The target is a cupin type-2 domain-containing protein. The site bound by the antibody Fv in this run spanned short helical segments near the target's N terminus, neighbouring strands and the loops around them.

Target sequence: MSYAKTNLRAVEDQAVKHGLSDHQEARFARTELGAAATGLAYLRVKPGMREAFAHRHGEAEEVVVVLSGGGRVKLDDELVDLTALDAVRVSPGVTRAFEAGDDGLEVLVFGPHVEGDAEIVQDFWDSY

Starting Fv: VH: QVQLQQWGAGLLKPSETLSLTCAVYGGSLGDHFWSWIRQPPGKGLEWIGEISQSGSTNYNPSLKSRVTMSVDTSKNQFSLKVSSVTAADTAVYFCARTEQIFWAMGVWGKGTTVTVSS VL: QSVLTQPPSASGTPGQRVSISCSGSSSNIGAEPVWWYQQLPGTAPKLLIFVNKFRPSGVPDRFSGSKSGTSASLAISGLRSEDEADYYCAAKDRILRAIVFGTGTKVTVL

Every structure and binding outcome here was computed, and nothing was measured. Numbering runs sequentially along each chain, not by an antibody scheme. Antibody residues are marked heavy-chain or light-chain, and the parent is the best design at that point.

## Variant 1: heavy-chain 31

Heavy-chain Asp31Tyr greatly reduced predicted binding. In CDR-H1, the aspartate had formed a salt bridge with target Arg30 and a hydrogen bond to target Thr31. With tyrosine, the Fv could not be placed reliably, plausibly because a bulky neutral ring cannot replace a compact carboxylate beside arginine. The parent was kept.

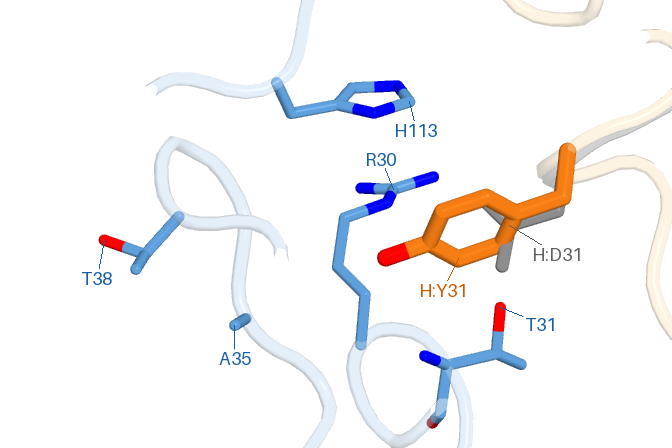
Heavy-chain Asp31Tyr laid onto the parent's pose near target Arg30 and Thr31, with the old side chain gray, the new one orange and target residues blue. In every panel, a dashed line is a polar contact in that particular model; the description keeps to bonds found in a majority of the models.

## Variant 2: light-chain 52

Light-chain Asn52Val left predicted binding essentially unchanged and was not retained. Both side chains only grazed target Gln122, which suggests that polarity mattered little at this edge of CDR-L2.

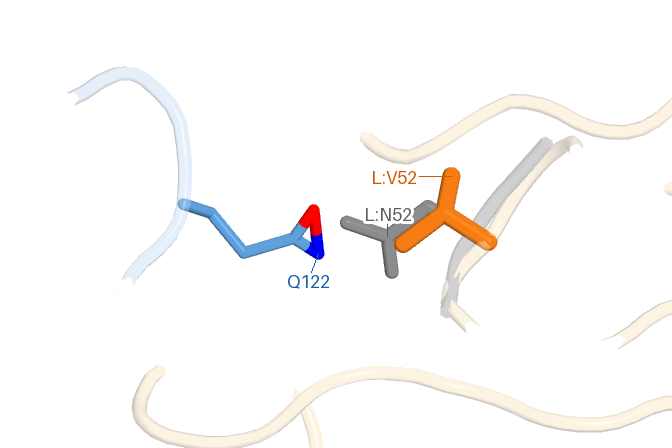
Light-chain Asn52Val beside target Gln122.

## Variant 3: heavy-chain 53

With heavy-chain Gln53Glu, the modelled interaction got stronger, and this variant became the parent. The CDR-H2 glutamine had brushed target Glu115, while the glutamate also just reached target Arg30, so charge attraction may have helped. CDR-H3 contacts shifted too: heavy-chain Ile101 and Phe102 gained packing against target Ile120, and heavy-chain Trp103 lost its hold on target Ala118 and Glu119.

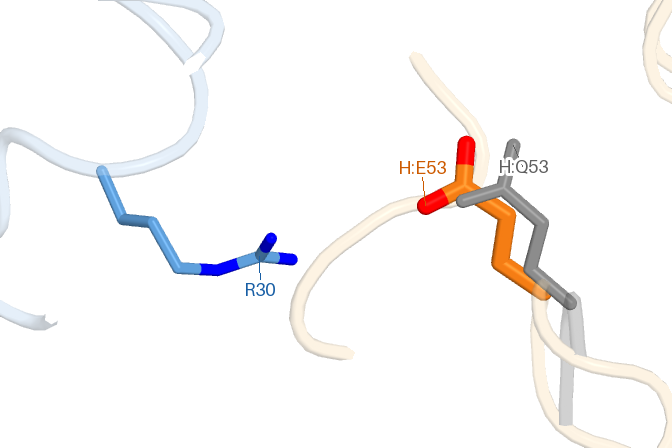
Heavy-chain Gln53Glu near target Arg30.

## Variant 4: heavy-chain 31 and 54, light-chain 54

Combining heavy-chain Asp31Gln and Ser54Lys with light-chain Phe54Thr made the modelled interaction much weaker, and the parent stood. No dependable complex emerged, but each original residue had had a role. Heavy-chain Asp31 had paired with target Arg30, heavy-chain Ser54 had hydrogen-bonded to target Glu115, and light-chain Phe54 had covered target Leu20 and Phe53. Losing the charge, the small hydroxyl or the ring could each have contributed.

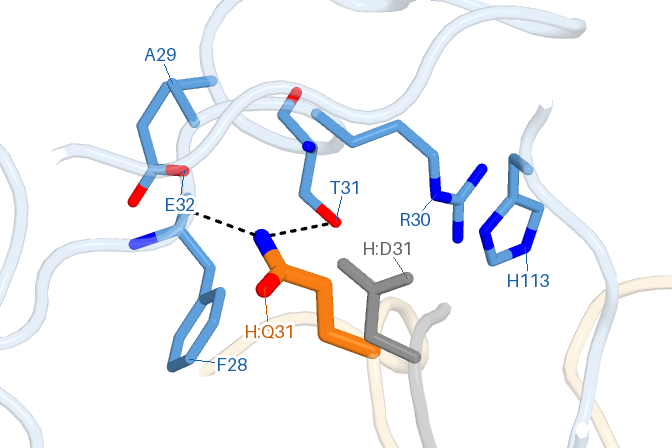
Heavy-chain Asp31Gln among target Phe28, Arg30, Thr31 and His113.

## Variant 5: heavy-chain 102, light-chain 31 and 51

Heavy-chain Phe102Ile with light-chain Ala31Tyr and Val51Trp sharply reduced predicted binding, and none was kept. In the parent, heavy-chain Phe102 lay against target His18, Phe53 and Ile120, light-chain Val51 met target Phe53, and light-chain Ala31 had no stable contact. Tryptophan may have crowded the space that valine filled, but with no trustworthy pose and three changes at once, the cause stayed open.

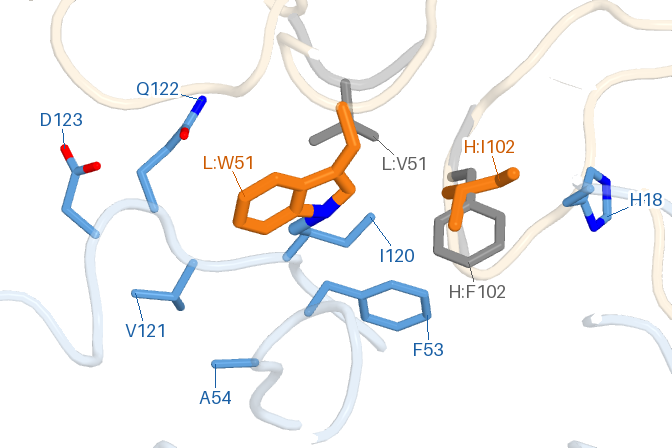
Light-chain Val51Trp and heavy-chain Phe102Ile around target His18, Phe53 and Ile120.

## Variant 6: heavy-chain 101

Heavy-chain Ile101Leu improved predicted binding and was carried forward. Isoleucine had rested on target Phe28, Ala118 and Ile120, and leucine kept only the latter two. Moving the branch away from the backbone may have eased the fit of CDR-H3, though the contacts alone did not explain the gain.

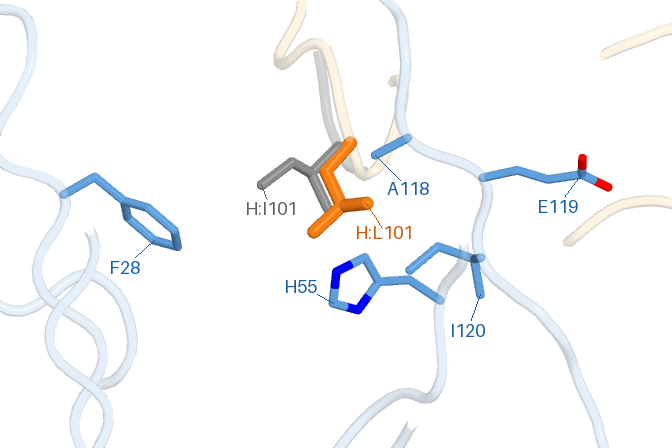
Heavy-chain Ile101Leu with target Phe28, Ala118 and Ile120.

## Variant 7: heavy-chain 100

The substitution heavy-chain Gln100Lys left the modelled interaction far weaker, so glutamine stayed. Its amide had hydrogen-bonded to the backbone of target Gly116, whereas the lysine variant had no well-defined binding mode. A longer, positively charged side chain may have been hard to accommodate near target Arg30.

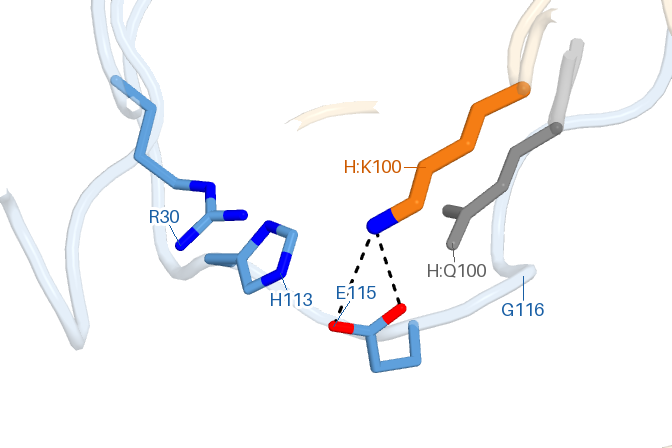
Heavy-chain Gln100Lys near target Arg30, Glu115 and Gly116.

## Variant 8: light-chain 54

Light-chain Phe54Ile reduced predicted binding and was dropped. The ring had spanned target Leu20 and Phe53, but isoleucine reached only the latter. The hydrogen bond from heavy-chain Glu99 to target His18 also disappeared. This patch appeared to favor the breadth of an aromatic ring over hydrophobicity alone.

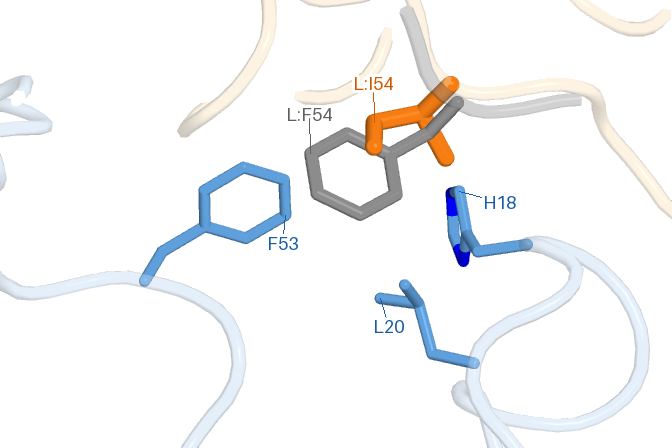
Light-chain Phe54Ile beside target His18, Leu20 and Phe53.

## Variant 9: heavy-chain 101, light-chain 56 and 94

When heavy-chain Leu101Trp came with light-chain Pro56Tyr and Arg94His, the modelled interaction got much weaker, and the parent remained. The tryptophan traded target Ala118 and Ile120 for a broad surface including Gln14, His18 and Phe28, and the tyrosine settled against target His18. However, the salt bridge from light-chain Arg94 to target Glu119 was lost, as was the hydrogen bond from heavy-chain Gln100 to target Gly116. The added packing apparently did not make up for these polar contacts.

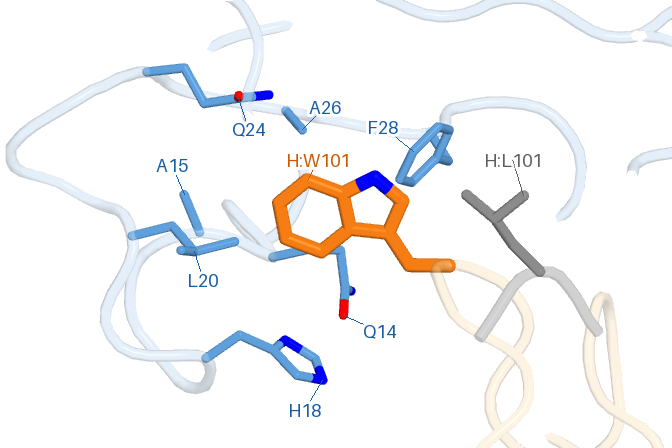
Heavy-chain Leu101Trp among target Gln14, His18, Leu20 and Phe28.

## Variant 10: heavy-chain 99, light-chain 33 and 54

Together, heavy-chain Glu99Asn and light-chain Pro33Thr and Phe54Tyr improved predicted binding, giving a new parent. The threonine packed against target Gln122, which proline had only skimmed, and the tyrosine preserved the aromatic contact with target Leu20 and Phe53. The asparagine gave up a salt bridge to target Lys17 and a hydrogen bond to target His18. The light-chain changes may have outweighed that loss, but none was tested alone.

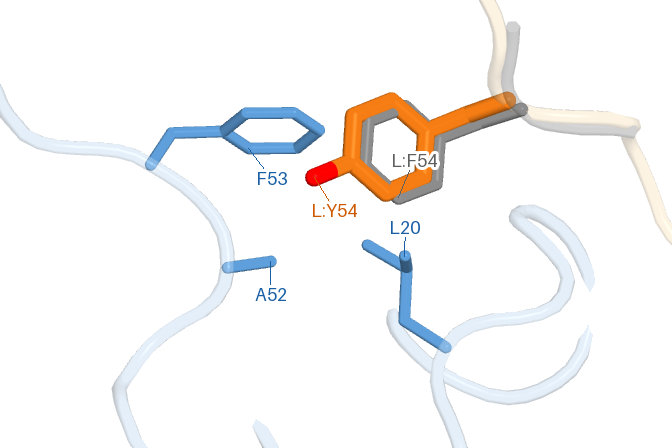
Light-chain Phe54Tyr with target Leu20, Ala52 and Phe53.

## Variant 11: heavy-chain 102 and 103, light-chain 33

After heavy-chain Phe102Ile and Trp103Leu plus light-chain Thr33Pro, predicted binding was about the same, and the parent was kept. The isoleucine held target His18 and Ile120 but lost Phe53. Neither residue at heavy-chain 103 engaged the target steadily, and proline met target Gln122 as threonine had. A salt bridge that heavy-chain Glu53 made with target Arg30 in the parent was also lost, with no evident net cost.

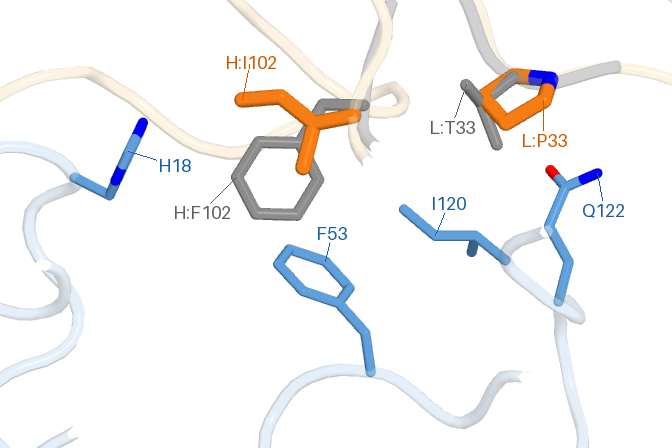
Heavy-chain Phe102Ile and light-chain Thr33Pro near target His18, Phe53, Ile120 and Gln122.

## Variant 12: light-chain 94

Light-chain Arg94Ile weakened the modelled interaction and was not adopted. The CDR-L3 arginine had paired with target Glu119, while the shorter, uncharged isoleucine found no lasting partner. With no other contacts changed, the missing salt bridge was the likely cause.

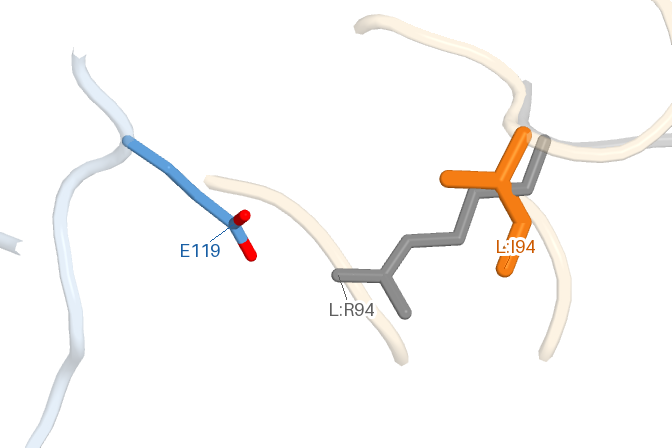
Light-chain Arg94Ile opposite target Glu119.

## Variant 13: heavy-chain 103

On its own, heavy-chain Trp103Leu made no appreciable difference to predicted binding, so the parent stayed. Neither side chain touched the target consistently, suggesting that the indole was dispensable in this setting.

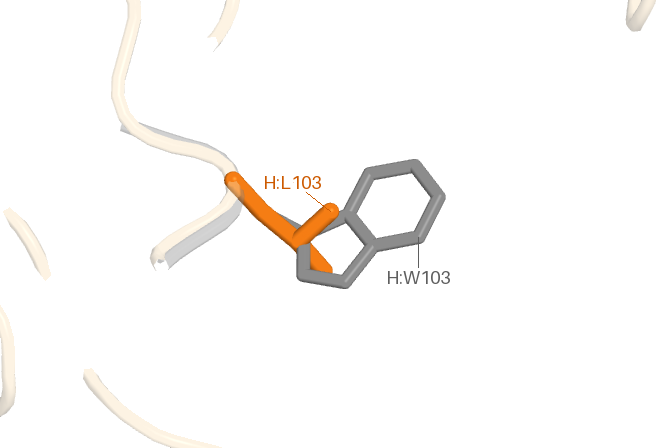
Heavy-chain Trp103Leu, with no target residue near enough to be drawn.

## Variant 14: heavy-chain 99, 102 and 103

Heavy-chain Asn99Glu, Phe102Ile and Trp103Leu made the modelled interaction much stronger, and all three were carried forward. The restored glutamate regained its salt bridge with target Lys17 and lay against target His18. The isoleucine kept only target His18, while the leucine now reached target Ala118 and Ile120. Heavy-chain Gln100 also switched partners, leaving target Gly116 to hydrogen-bond with target Gln14 and rest on target Phe28.

The two hydrophobic substitutions had brought no gain in variant 11, which points toward the glutamate. It was never restored alone, however, and the rearranged CDR-H3 contacts may have needed all three.

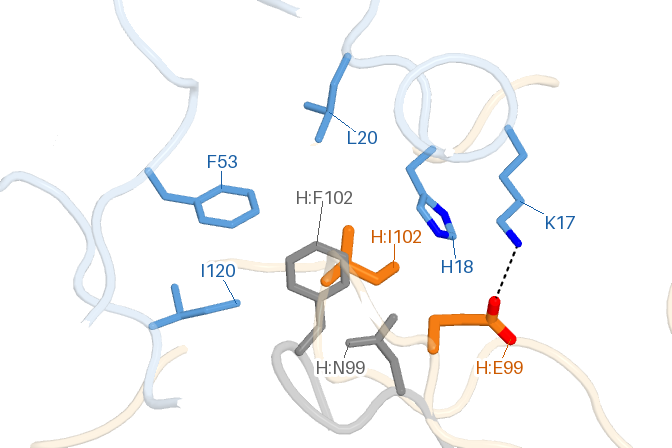
Heavy-chain Phe102Ile and Asn99Glu around target Lys17, His18, Phe53 and Ile120.

## Variant 15: light-chain 94

With light-chain Arg94Asp, predicted binding was reduced, and arginine was retained. Aspartate removed a possible repulsion from target Arg56, but it also broke the salt bridge to target Glu119 and made no stable contact of its own. As with isoleucine, losing that pairing seemed the main cost.

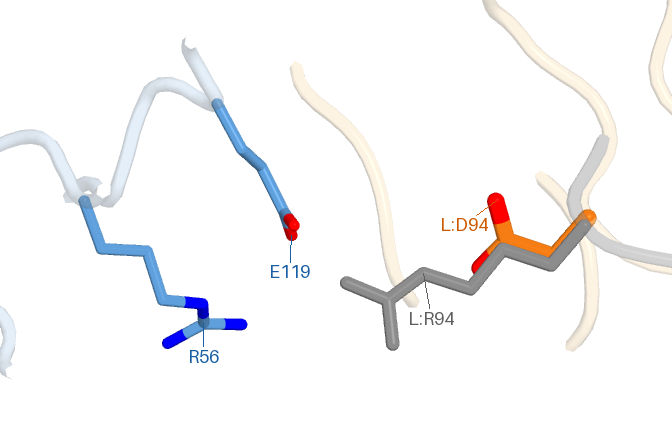
Light-chain Arg94Asp near target Arg56 and Glu119.

## The overall best and what the target favors

Variant 14 was the best design, with predicted binding greatly improved over the start. It carried heavy-chain Gln53Glu, Ile101Leu, Phe102Ile and Trp103Leu, and light-chain Pro33Thr and Phe54Tyr.

Final Fv: VH: QVQLQQWGAGLLKPSETLSLTCAVYGGSLGDHFWSWIRQPPGKGLEWIGEISESGSTNYNPSLKSRVTMSVDTSKNQFSLKVSSVTAADTAVYFCARTEQLILAMGVWGKGTTVTVSS VL: QSVLTQPPSASGTPGQRVSISCSGSSSNIGAETVWWYQQLPGTAPKLLIFVNKYRPSGVPDRFSGSKSGTSASLAISGLRSEDEADYYCAAKDRILRAIVFGTGTKVTVL

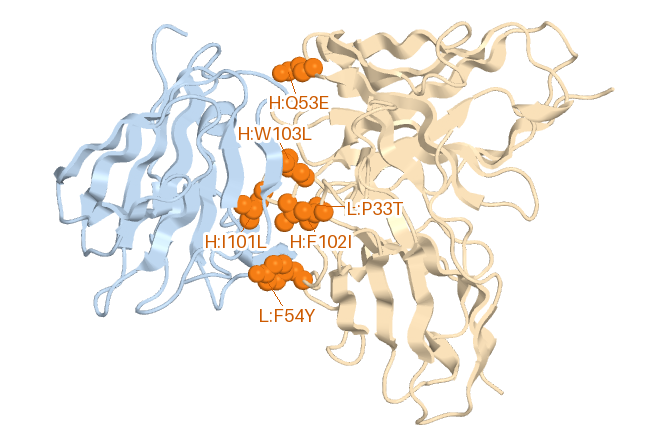
The whole final complex, with the target pale blue, the Fv pale orange and side chains that differ from the start as orange spheres.

The predictions favored complementary charges at three places: heavy-chain Asp31 against target Arg30, heavy-chain Glu99 against target Lys17, and light-chain Arg94 against target Glu119. Neutral polar residues supported them, with heavy-chain Ser52 and Ser54 hydrogen-bonding to target Glu115 and heavy-chain Gln100 to target Gln14.

For packing, they favored medium-sized aliphatic side chains at heavy-chain 101 to 103, at least alongside heavy-chain Glu99, covering target His18, Phe28, Ala118 and Ile120. Target Leu20 and Phe53 were best served by an aromatic ring at light-chain 54.

The models argued against removing that ring, giving up the charge at heavy-chain 31 or light-chain 94, or placing lysine at heavy-chain 100. Tryptophan at heavy-chain 101 or light-chain 51 and lysine at heavy-chain 54 also looked risky, although each was tried only in combination.